# Designing an antibody against an archaeal 2-phospho-L-lactate transferase

The target is 2-phospho-L-lactate transferase from Archaea, possibly a single domain of it. The binder is an antibody Fv, made of VH and VL chains.

Target sequence: MEEAEPTPGLIESILEAEAVVVCPSNPIVSIGPILSVKGVREALLRSEAKKIAISPIVAGRPIKGPADKLMRGLGLEVSAYSVAKLYSDFLDVFIIDQADIDEKDRIERLGIKVISTNTIMRDLKDKVNLAKVVIEQVRGSRNQIL

Starting design: VH: DVQLQESGPSLVKPSQTLSLTCSVTGDSISSDWWSWIRKFPGNRLEYMGFVNIGGSAYYNPSLKSRISITRDTSKNQYYLDLNSVTTEDTATYYCANYDLLYWGQGTLVTVSA VL: DIVLTQSPATLSVTPGNSVSLSCRASQSIEYKLHWYQQKSHESPRLLIKYILRRYSGIPSRFSGSGSGTDFTLSINSVETEDFGMYFCQQSYDLNFTFGGGTKLEIK

Backbone model:
């Protein structure tokens, strides 16, 4: 598949960041195209930033949207583990819902630290609590969100 | 913890089929892809192929006409069959997951008359 | 096949000294280069994935660098438990290949 060229400054921003946060978006149609941009995955790998992602899957279902249908169509297990594998070349920390705690050991064997918490953001309190968990994994002043 | 263990004969005669079993504990074989690798005398490693979640396999082109990798999810095992062996197939055989993170102990198979 | 050429074939070192092991690919494999250690009568053990990511439990004296076709495994202050074989492996295509190995031995 032909790679897209990065926008000016994107690679430099990744390499200069203190943290990169991958939002709990669809890994196939939302995050996937970003990661397919030429040089982006290698920059994430080489960056000294902490690379943190939040699982878009809870108990075998996406929080929003059709990620489950898309993952099944690609022959992937619909699970936090499968998403962690898709990011395993660069990811340092994966935040999963408490409902998926049984997957923790399997994900950690990929070399990724796992934090479990409530990842379902029903209201502002839930959003603030999840943001606090993310911030606790970050050291320093700069962040890069995908 | 995931553990893999090879089992099968340690001696096979030329022209016969070498058949090995990998028993997996601590994880379901349905959750990953699974590989066979061999190490020849002289420390050369050769990747032989894998079987995926759907039961389809990939084979090293150098072995394609002689190799079969299959699985039995009910026994949590997967298998290597290598047909028409010669003394050049003498090696230590390893099972491993696709990402090569977990390896079995290895089993030496000698092909000799 | 993508050929991985490791050098030197044997490297003799006094414990406490540092060494570098080379792996060269016959074509670009981007960043998809991994390093394994194998001691006598043991299975290969993953040290480093993707050029530079140390696997869980691997001491910080192991580090990796390189890109494209030229890759290096560095061991700072070699310890007696580090002696053994070291292999590079590429995952750029489905036909994984391994280097011929470097034997690290006591001087």
């Amino acid at each position: 598949m032909e790679e897209a060229e990065p926008t000016p400054g994107l690679i430099e921003s990744i390499l200069e960041a203190e943290a990169v946060v991958v939002c709990p978006s669809n890994p196939i149609v939302s995050i996937g195209p970003i990661l397919s941009v030429k040089g982006v995955r290698e920059a994430l790998l080489r960056s000294e930033a902490k690379k943190i992602a939040i699982s878009p899957i809870v108990a075998g279902r996406p929080i929003k949207g059709p990620a489950d249908k898309l993952m099944r169509g690609l022959g992937l297990e619909v699970s936090a583990y499968s998403v962690a594998k898709l990011y395993s070349d660069f990811l340092d920390v994966f935040i999963i819902d408490q409902a998926d705690i049984d997957e923790k050991d399997r994900i950690e064997r990929l070399g990724i630290k796992v934090i479990s918490t409530n990842t379902i953001m029903r209201d502002l309190k839930d959003k603030v609590n999840l943001a606090k968990v993310v911030i606790e994994q970050v050291r320093g002043s700069r962040n890069q969100i995908l | 913890d995931v553990q893999l263990q090879e089992s099968g004969p340690s001696l096979v005669k030329p022209s016969q089929t070498l058949s090995l079993t990998c028993s997996v504990t601590g994880d379901s074989i349905s959750s990953d892809w699974w590989s066979w690798i061999r190490k020849f005398p002289g420390n050369r490693l050769e990747y032989m192929g894998f079987v995926n979640i759907g039961g389809s396999a990939y084979y090293n082109p150098s072995l394609k006409s002689r190799i079969s990798i299959t699985r039995d999810t009910s026994k949590n095992q997967y298998y290597l069959d290598l047909n028409s062996v010669t003394t050049e197939d003498t090696a230590t055989y390893y099972c491993a997951n696709y990402d090569l993170l977990y390896w079995g102990q290895g089993t030496l198979v000698t092909v000799s008359a | 096949d993508i050929v991985l050429t490791q050098s030197p074939a044997t490297l003799s070192v006094t414990p406490g000294n540092s060494v570098s092991l080379s792996c060269r690919a016959s074509q670009s494999i981007e960043y998809k280069l991994h390093w394994y250690q194998q001691k006598s009568h043991e299975s290969p053990r993953l040290l480093i994935k993707y050029i530079l990511r140390r696997y869980s439990g691997i001491p910080s004296r192991f580090s990796g660098s390189g890109s494209g076709t030229d890759f290096t495994l560095s061991i700072n202050s070699v310890e007696t438990e580090d002696f053994g074989m070291y292999f590079c492996q590429q995952s750029y295509d489905l036909n994984f290949t391994f280097g011929g190995g470097t034997k690290l031995e006591i001087k």

Residues are numbered sequentially along each chain, without an antibody numbering scheme. Every structure and binding outcome here is a computed prediction rather than an assay result.

The site spans helices and loops. At the start, VL meets the target's helical Glu42, Leu45 and Arg46 and its loop from Asp89 to Asp92. VH reaches target Lys85 and Arg106, and both chains touch target Arg109. Each step mutates the best design so far, called the incumbent, and is compared with it.

## Step 1: VL Leu52Met

VL Leu52, in CDR-L2, rests against target Leu45 and Arg46. With methionine here, the design is predicted to bind worse, and the incumbent stays. Methionine reaches the same residues, so the contacts alone do not explain the loss. Its flexible, unbranched chain may fit less snugly.

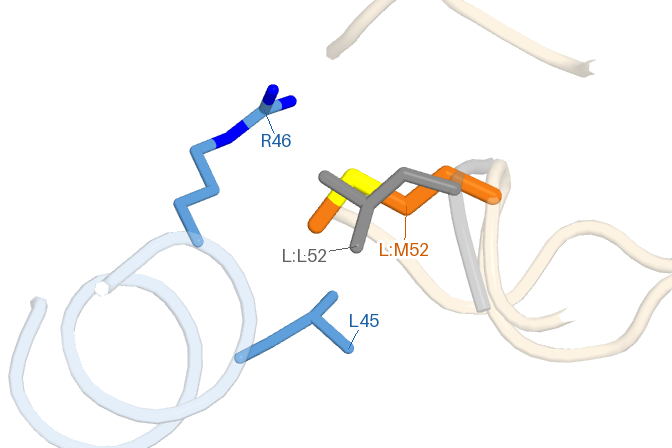
VL Leu52Met beside target Leu45 and Arg46, with the old side chain gray, the new one orange and target residues blue. The close-ups each come from a single predicted structure, whose polar contacts are dashed; some don't hold up in repeat predictions, and the text doesn't count them.

## Step 2: VH Ile53Leu and Leu101Ser

VH Ile53, in CDR-H2, grazes target Gly75, while VH Leu101, in CDR-H3, lightly touches target Arg109 and Leu110. Predicted binding is reduced, and both mutations are dropped.

Leu53 settles against target Gly75 and Leu76, but Ser101 makes no lasting contact, and VH Asp99 loses its salt bridge to target Lys85. A disturbed CDR-H3 is a plausible cause, though neither mutation is tested alone.

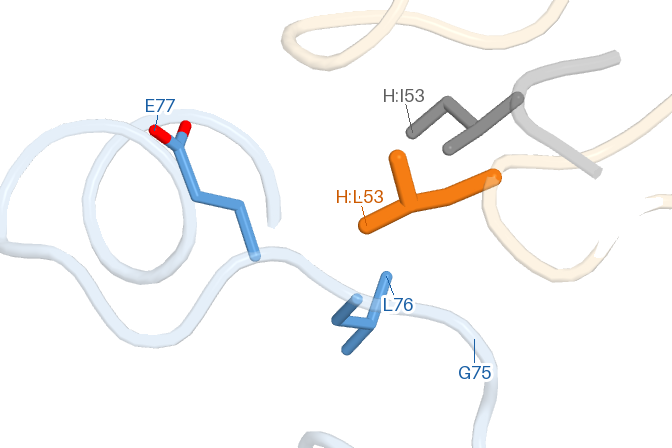
VH Ile53Leu with target Gly75, Leu76 and Glu77.

## Step 3: VL Leu52Gln

Glutamine replaces the leucine lying against target Leu45 and Arg46. Predicted binding is sharply reduced, so leucine stays. The variant cannot be placed reliably on the target, leaving no new contacts to inspect. A polar amide probably makes a poor neighbor for Leu45.

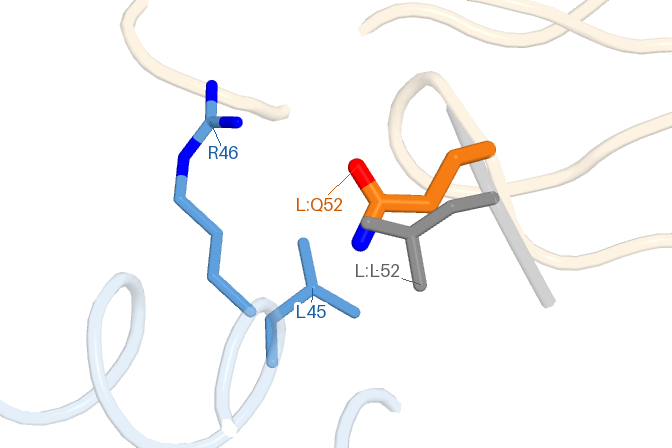
VL Leu52Gln near target Leu45 and Arg46.

## Step 4: VL Leu52Val

The same leucine, touching target Leu45 and Arg46, becomes valine. This variant is predicted to bind much worse and is discarded, with no dependable bound structure. Valine is nonpolar but shorter, and branches nearer the backbone. Together, the substitutions here suggest that leucine's reach and shape matter as well as its hydrophobicity.

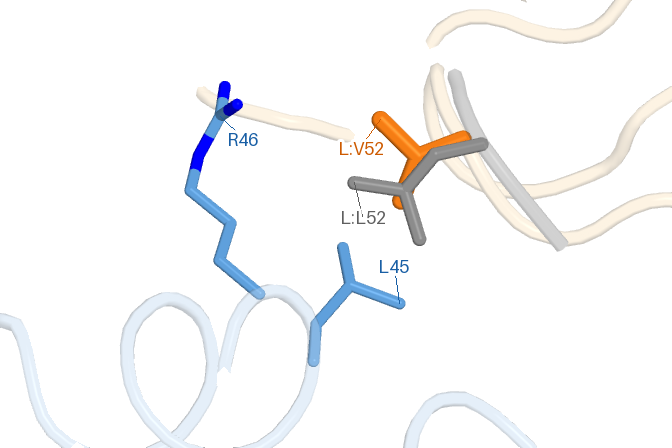
VL Leu52Val next to target Leu45 and Arg46.

## Step 5: VL Tyr31Ala

VL Tyr31, in CDR-L1, lies against target Glu42, Leu45 and Asp89 and hydrogen-bonds to Asp89. Alanine greatly reduces predicted binding, and the incumbent stands. No trustworthy complex emerges. A methyl group offers neither the ring's broad surface nor its hydroxyl, and either loss could matter.

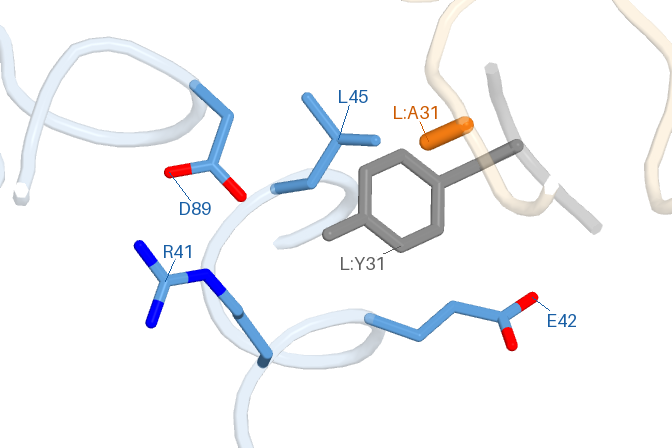
VL Tyr31Ala with target Arg41, Glu42, Leu45 and Asp89.

## Step 6: VL Tyr55Leu

VL Tyr55, in CDR-L2, hydrogen-bonds to the backbone of target Arg109. The leucine variant is predicted to bind better and becomes the incumbent.

Leu55 trades that bond for nonpolar contact with target Leu110. Elsewhere, VH Asp27 gains a salt bridge to target Arg106, and VH Trp33 comes to rest on target Gly75 and Leu76. The smaller side chain may let the whole Fv settle differently, so the benefit need not be local.

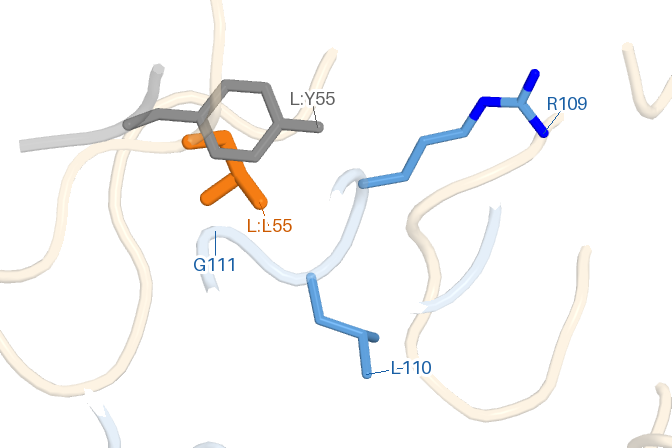
VL Tyr55Leu beside target Arg109, Leu110 and Gly111.

## Step 7: VL Arg53Leu

VL Arg53, in CDR-L2, lies along target Leu45, Asp89 and Phe90. It also hydrogen-bonds to the backbone of target Ser88, Phe90 and Leu91 and forms a salt bridge with Asp92. With leucine, predicted binding falls steeply, and arginine is retained.

The binding geometry becomes uncertain. Leucine has no charge or side-chain hydrogen-bond donors, which likely leaves this acidic loop and its backbone carbonyls without a partner.

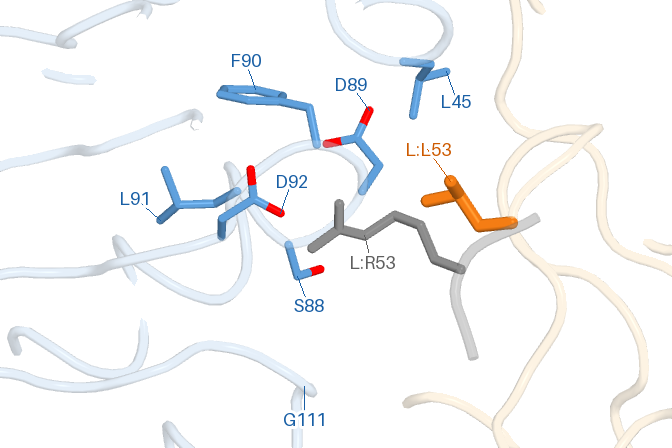
VL Arg53Leu with target Leu45, Ser88, Asp89, Phe90, Leu91, Asp92 and Gly111.

## Step 8: VH Ile53Thr

In the incumbent, VH Ile53 now sits against target Gly75 and Leu76. Threonine leaves predicted binding essentially unchanged and is not carried forward.

Thr53 hydrogen-bonds to the Gly75 backbone through both its own backbone and its side chain. Meanwhile, VL Ser56 loses a hydrogen bond to the backbone of target Glu108. The gains may simply offset the lost bond and packing.

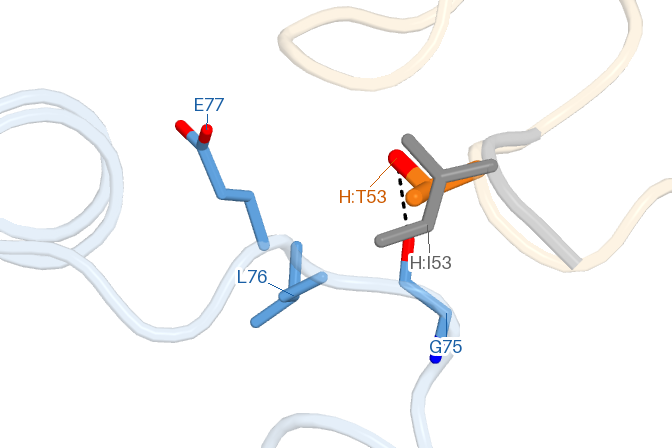
VH Ile53Thr near target Gly75, Leu76 and Glu77.

## Step 9: VH Tyr102Phe

VH Tyr102, in CDR-H3, leans on target Arg109. Predicted binding is about the same with phenylalanine, so the incumbent remains. The new ring keeps that contact, suggesting that the hydroxyl adds little in this design.

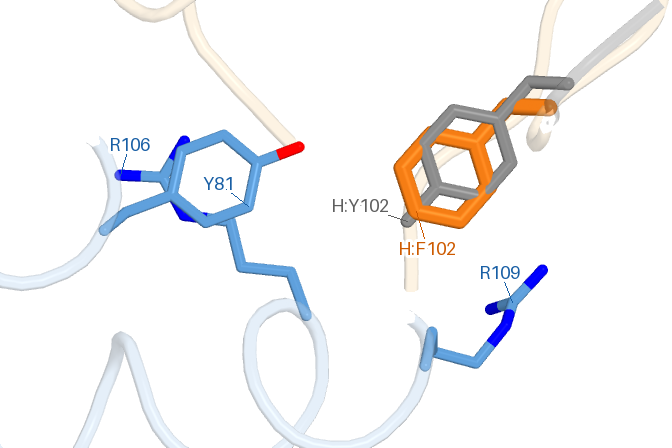
VH Tyr102Phe with target Tyr81, Arg106 and Arg109.

## Step 10: VH Ile53Thr and Tyr102Leu

VH Ile53 contacts target Gly75 and Leu76, and VH Tyr102 contacts target Arg109. With both replaced, predicted binding is improved, and the pair enters the incumbent.

Thr53 bonds to the Gly75 backbone as in step 8, this time also resting against Leu76. Leu102 only brushes Arg109, and the VL Ser56 bond to target Glu108 is again lost. Since threonine alone was neutral, the gain presumably comes from Leu102 or the combination. Less bulk at 102 might ease the fit, but the contacts do not settle this.

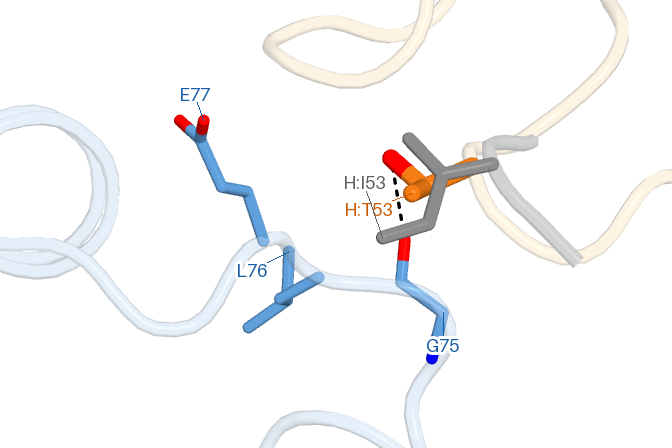
VH Ile53Thr, one of the paired mutations, with target Gly75, Leu76 and Glu77.

## Step 11: VH Ser31Tyr and VL Leu55Tyr

VH Ser31, in CDR-H1, hydrogen-bonds to target Arg106, while VL Leu55 now only skims target Arg109 and Leu110. The double mutant is predicted to bind about as well as the incumbent, which stays.

VH Tyr31 lies against target Glu77 and Arg106, and VL Tyr55 touches Arg109 and regains its backbone bond. VH Asp27 gains a salt bridge to target Arg109, and VH Leu101 meets target Leu110. However, VH Trp33 loses its hold on target Gly75 and Leu76. As in step 6, that hold accompanies leucine at VL 55, hinting at a trade between distant patches.

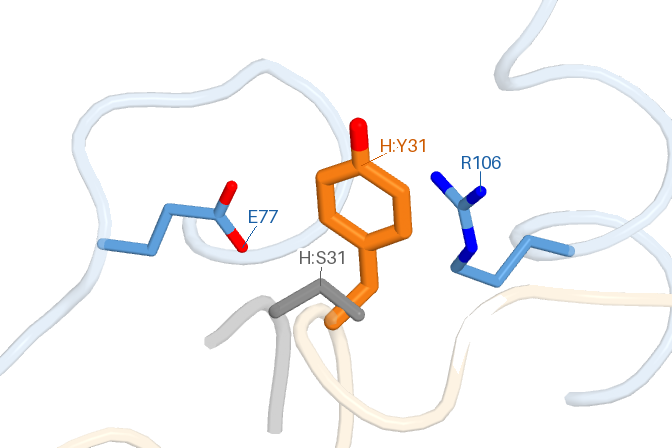
VH Ser31Tyr beside target Glu77 and Arg106.

## Step 12: VH Gly54Tyr

VH Gly54, in CDR-H2, makes only glancing contact with target Gly75. Tyrosine improves predicted binding, giving a new incumbent.

Tyr54 spreads across target Arg72, Gly75 and Leu76 and hydrogen-bonds to the Leu76 backbone. VH Thr53 gives up its Leu76 contact, while VL Arg53 gains a bond to the backbone of target Asp89. The ring probably covers surface that glycine left open, with the hydrogen bond steadying it.

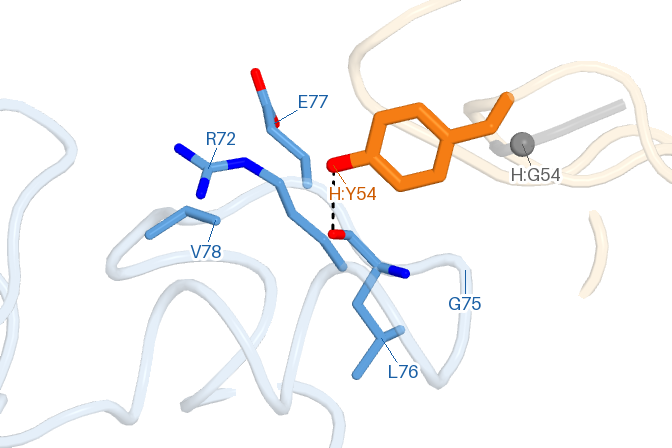
VH Gly54Tyr with target Arg72, Gly75, Leu76, Glu77 and Val78.

## Step 13: VH Trp33Asn and Tyr54Ile

VH Trp33, in CDR-H1, covers target Gly75 and Leu76 and bonds to the Gly75 backbone. VH Tyr54 covers the same residues plus Arg72 and bonds to the Leu76 backbone. The double mutant is predicted to bind worse and is set aside.

Asn33 finds no stable partner, and Ile54 scarcely reaches Gly75. Contacts shift elsewhere too: VH Ser31 replaces Thr53 against target Glu77, VL Ser56 regains its bond to target Glu108, and VL Tyr31 leaves target Arg41. VL Arg53 also loses its bond to the target Asp89 backbone. Removing both rings likely uncovers the Gly75 loop, though their separate contributions are unknown.

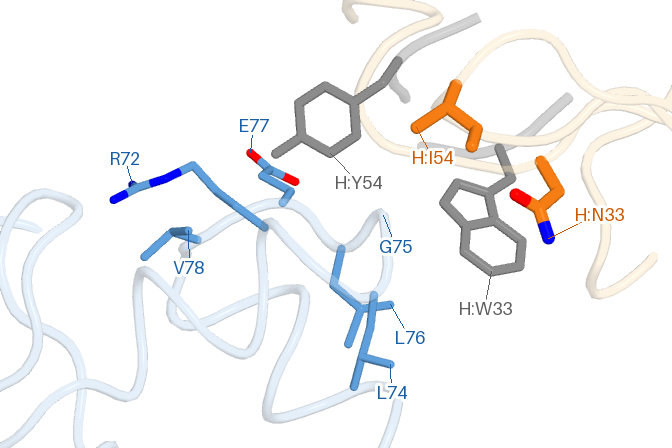
VH Tyr54Ile and Trp33Asn with target Arg72, Leu74, Gly75, Leu76, Glu77 and Val78.

## Step 14: VL Tyr50Arg

VL Tyr50, in CDR-L2, rests against target Leu45 and Asp89. The arginine variant is predicted to bind far worse, so tyrosine stays. No convincing bound arrangement is found. Although arginine could in principle pair with Asp89, it probably replaces the ring poorly against Leu45 and may crowd positive charge near VL Arg53.

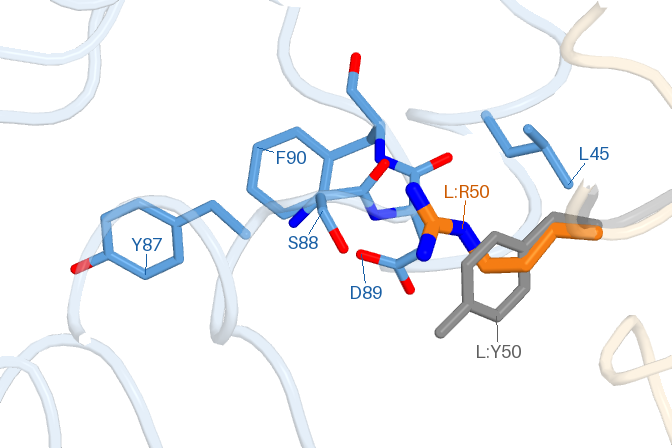
VL Tyr50Arg, laid onto the incumbent's pose, with target Leu45, Tyr87, Ser88, Asp89 and Phe90.

## The final design

The best design overall comes from step 12 and carries VH Ile53Thr, Gly54Tyr and Tyr102Leu with VL Tyr55Leu. It is predicted to bind far better than the start, and its interface is modelled with confidence.

Final sequence: VH: DVQLQESGPSLVKPSQTLSLTCSVTGDSISSDWWSWIRKFPGNRLEYMGFVNTYGSAYYNPSLKSRISITRDTSKNQYYLDLNSVTTEDTATYYCANYDLLLWGQGTLVTVSA VL: DIVLTQSPATLSVTPGNSVSLSCRASQSIEYKLHWYQQKSHESPRLLIKYILRRLSGIPSRFSGSGSGTDFTLSINSVETEDFGMYFCQQSYDLNFTFGGGTKLEIK

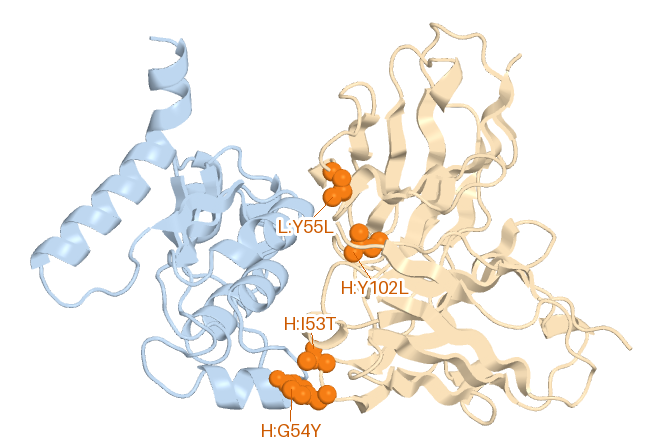
The final complex, with the target pale blue, the binder pale orange and side chains that differ from the start as orange spheres.

## What this target wants from a binder

Around target Leu45 and Asp89, the predictions favor tyrosines at VL 31 and 50, leucine at VL 52, and arginine at VL 53 to bond with the loop backbone. Every substitution tried here reduces predicted binding, usually severely. Avoid trimming the VL 31 ring, adding charge at 50, reshaping 52 or making 53 nonpolar.

At target Gly75 and Leu76, the predictions favor aromatic cover with hydrogen bonds to the backbone, supplied by VH Trp33 and Tyr54. Avoid removing both rings. VH Thr53 adds polar contact here, though it is neutral on its own.

Near target Arg109 and Leu110, leucine is favored at VL 55, and at VH 102 when paired with Thr53. Acidic side chains complete the modelled interface, with VH Asp27 facing target Arg106 and VH Asp32 facing target Lys85, although neither is tested by mutation.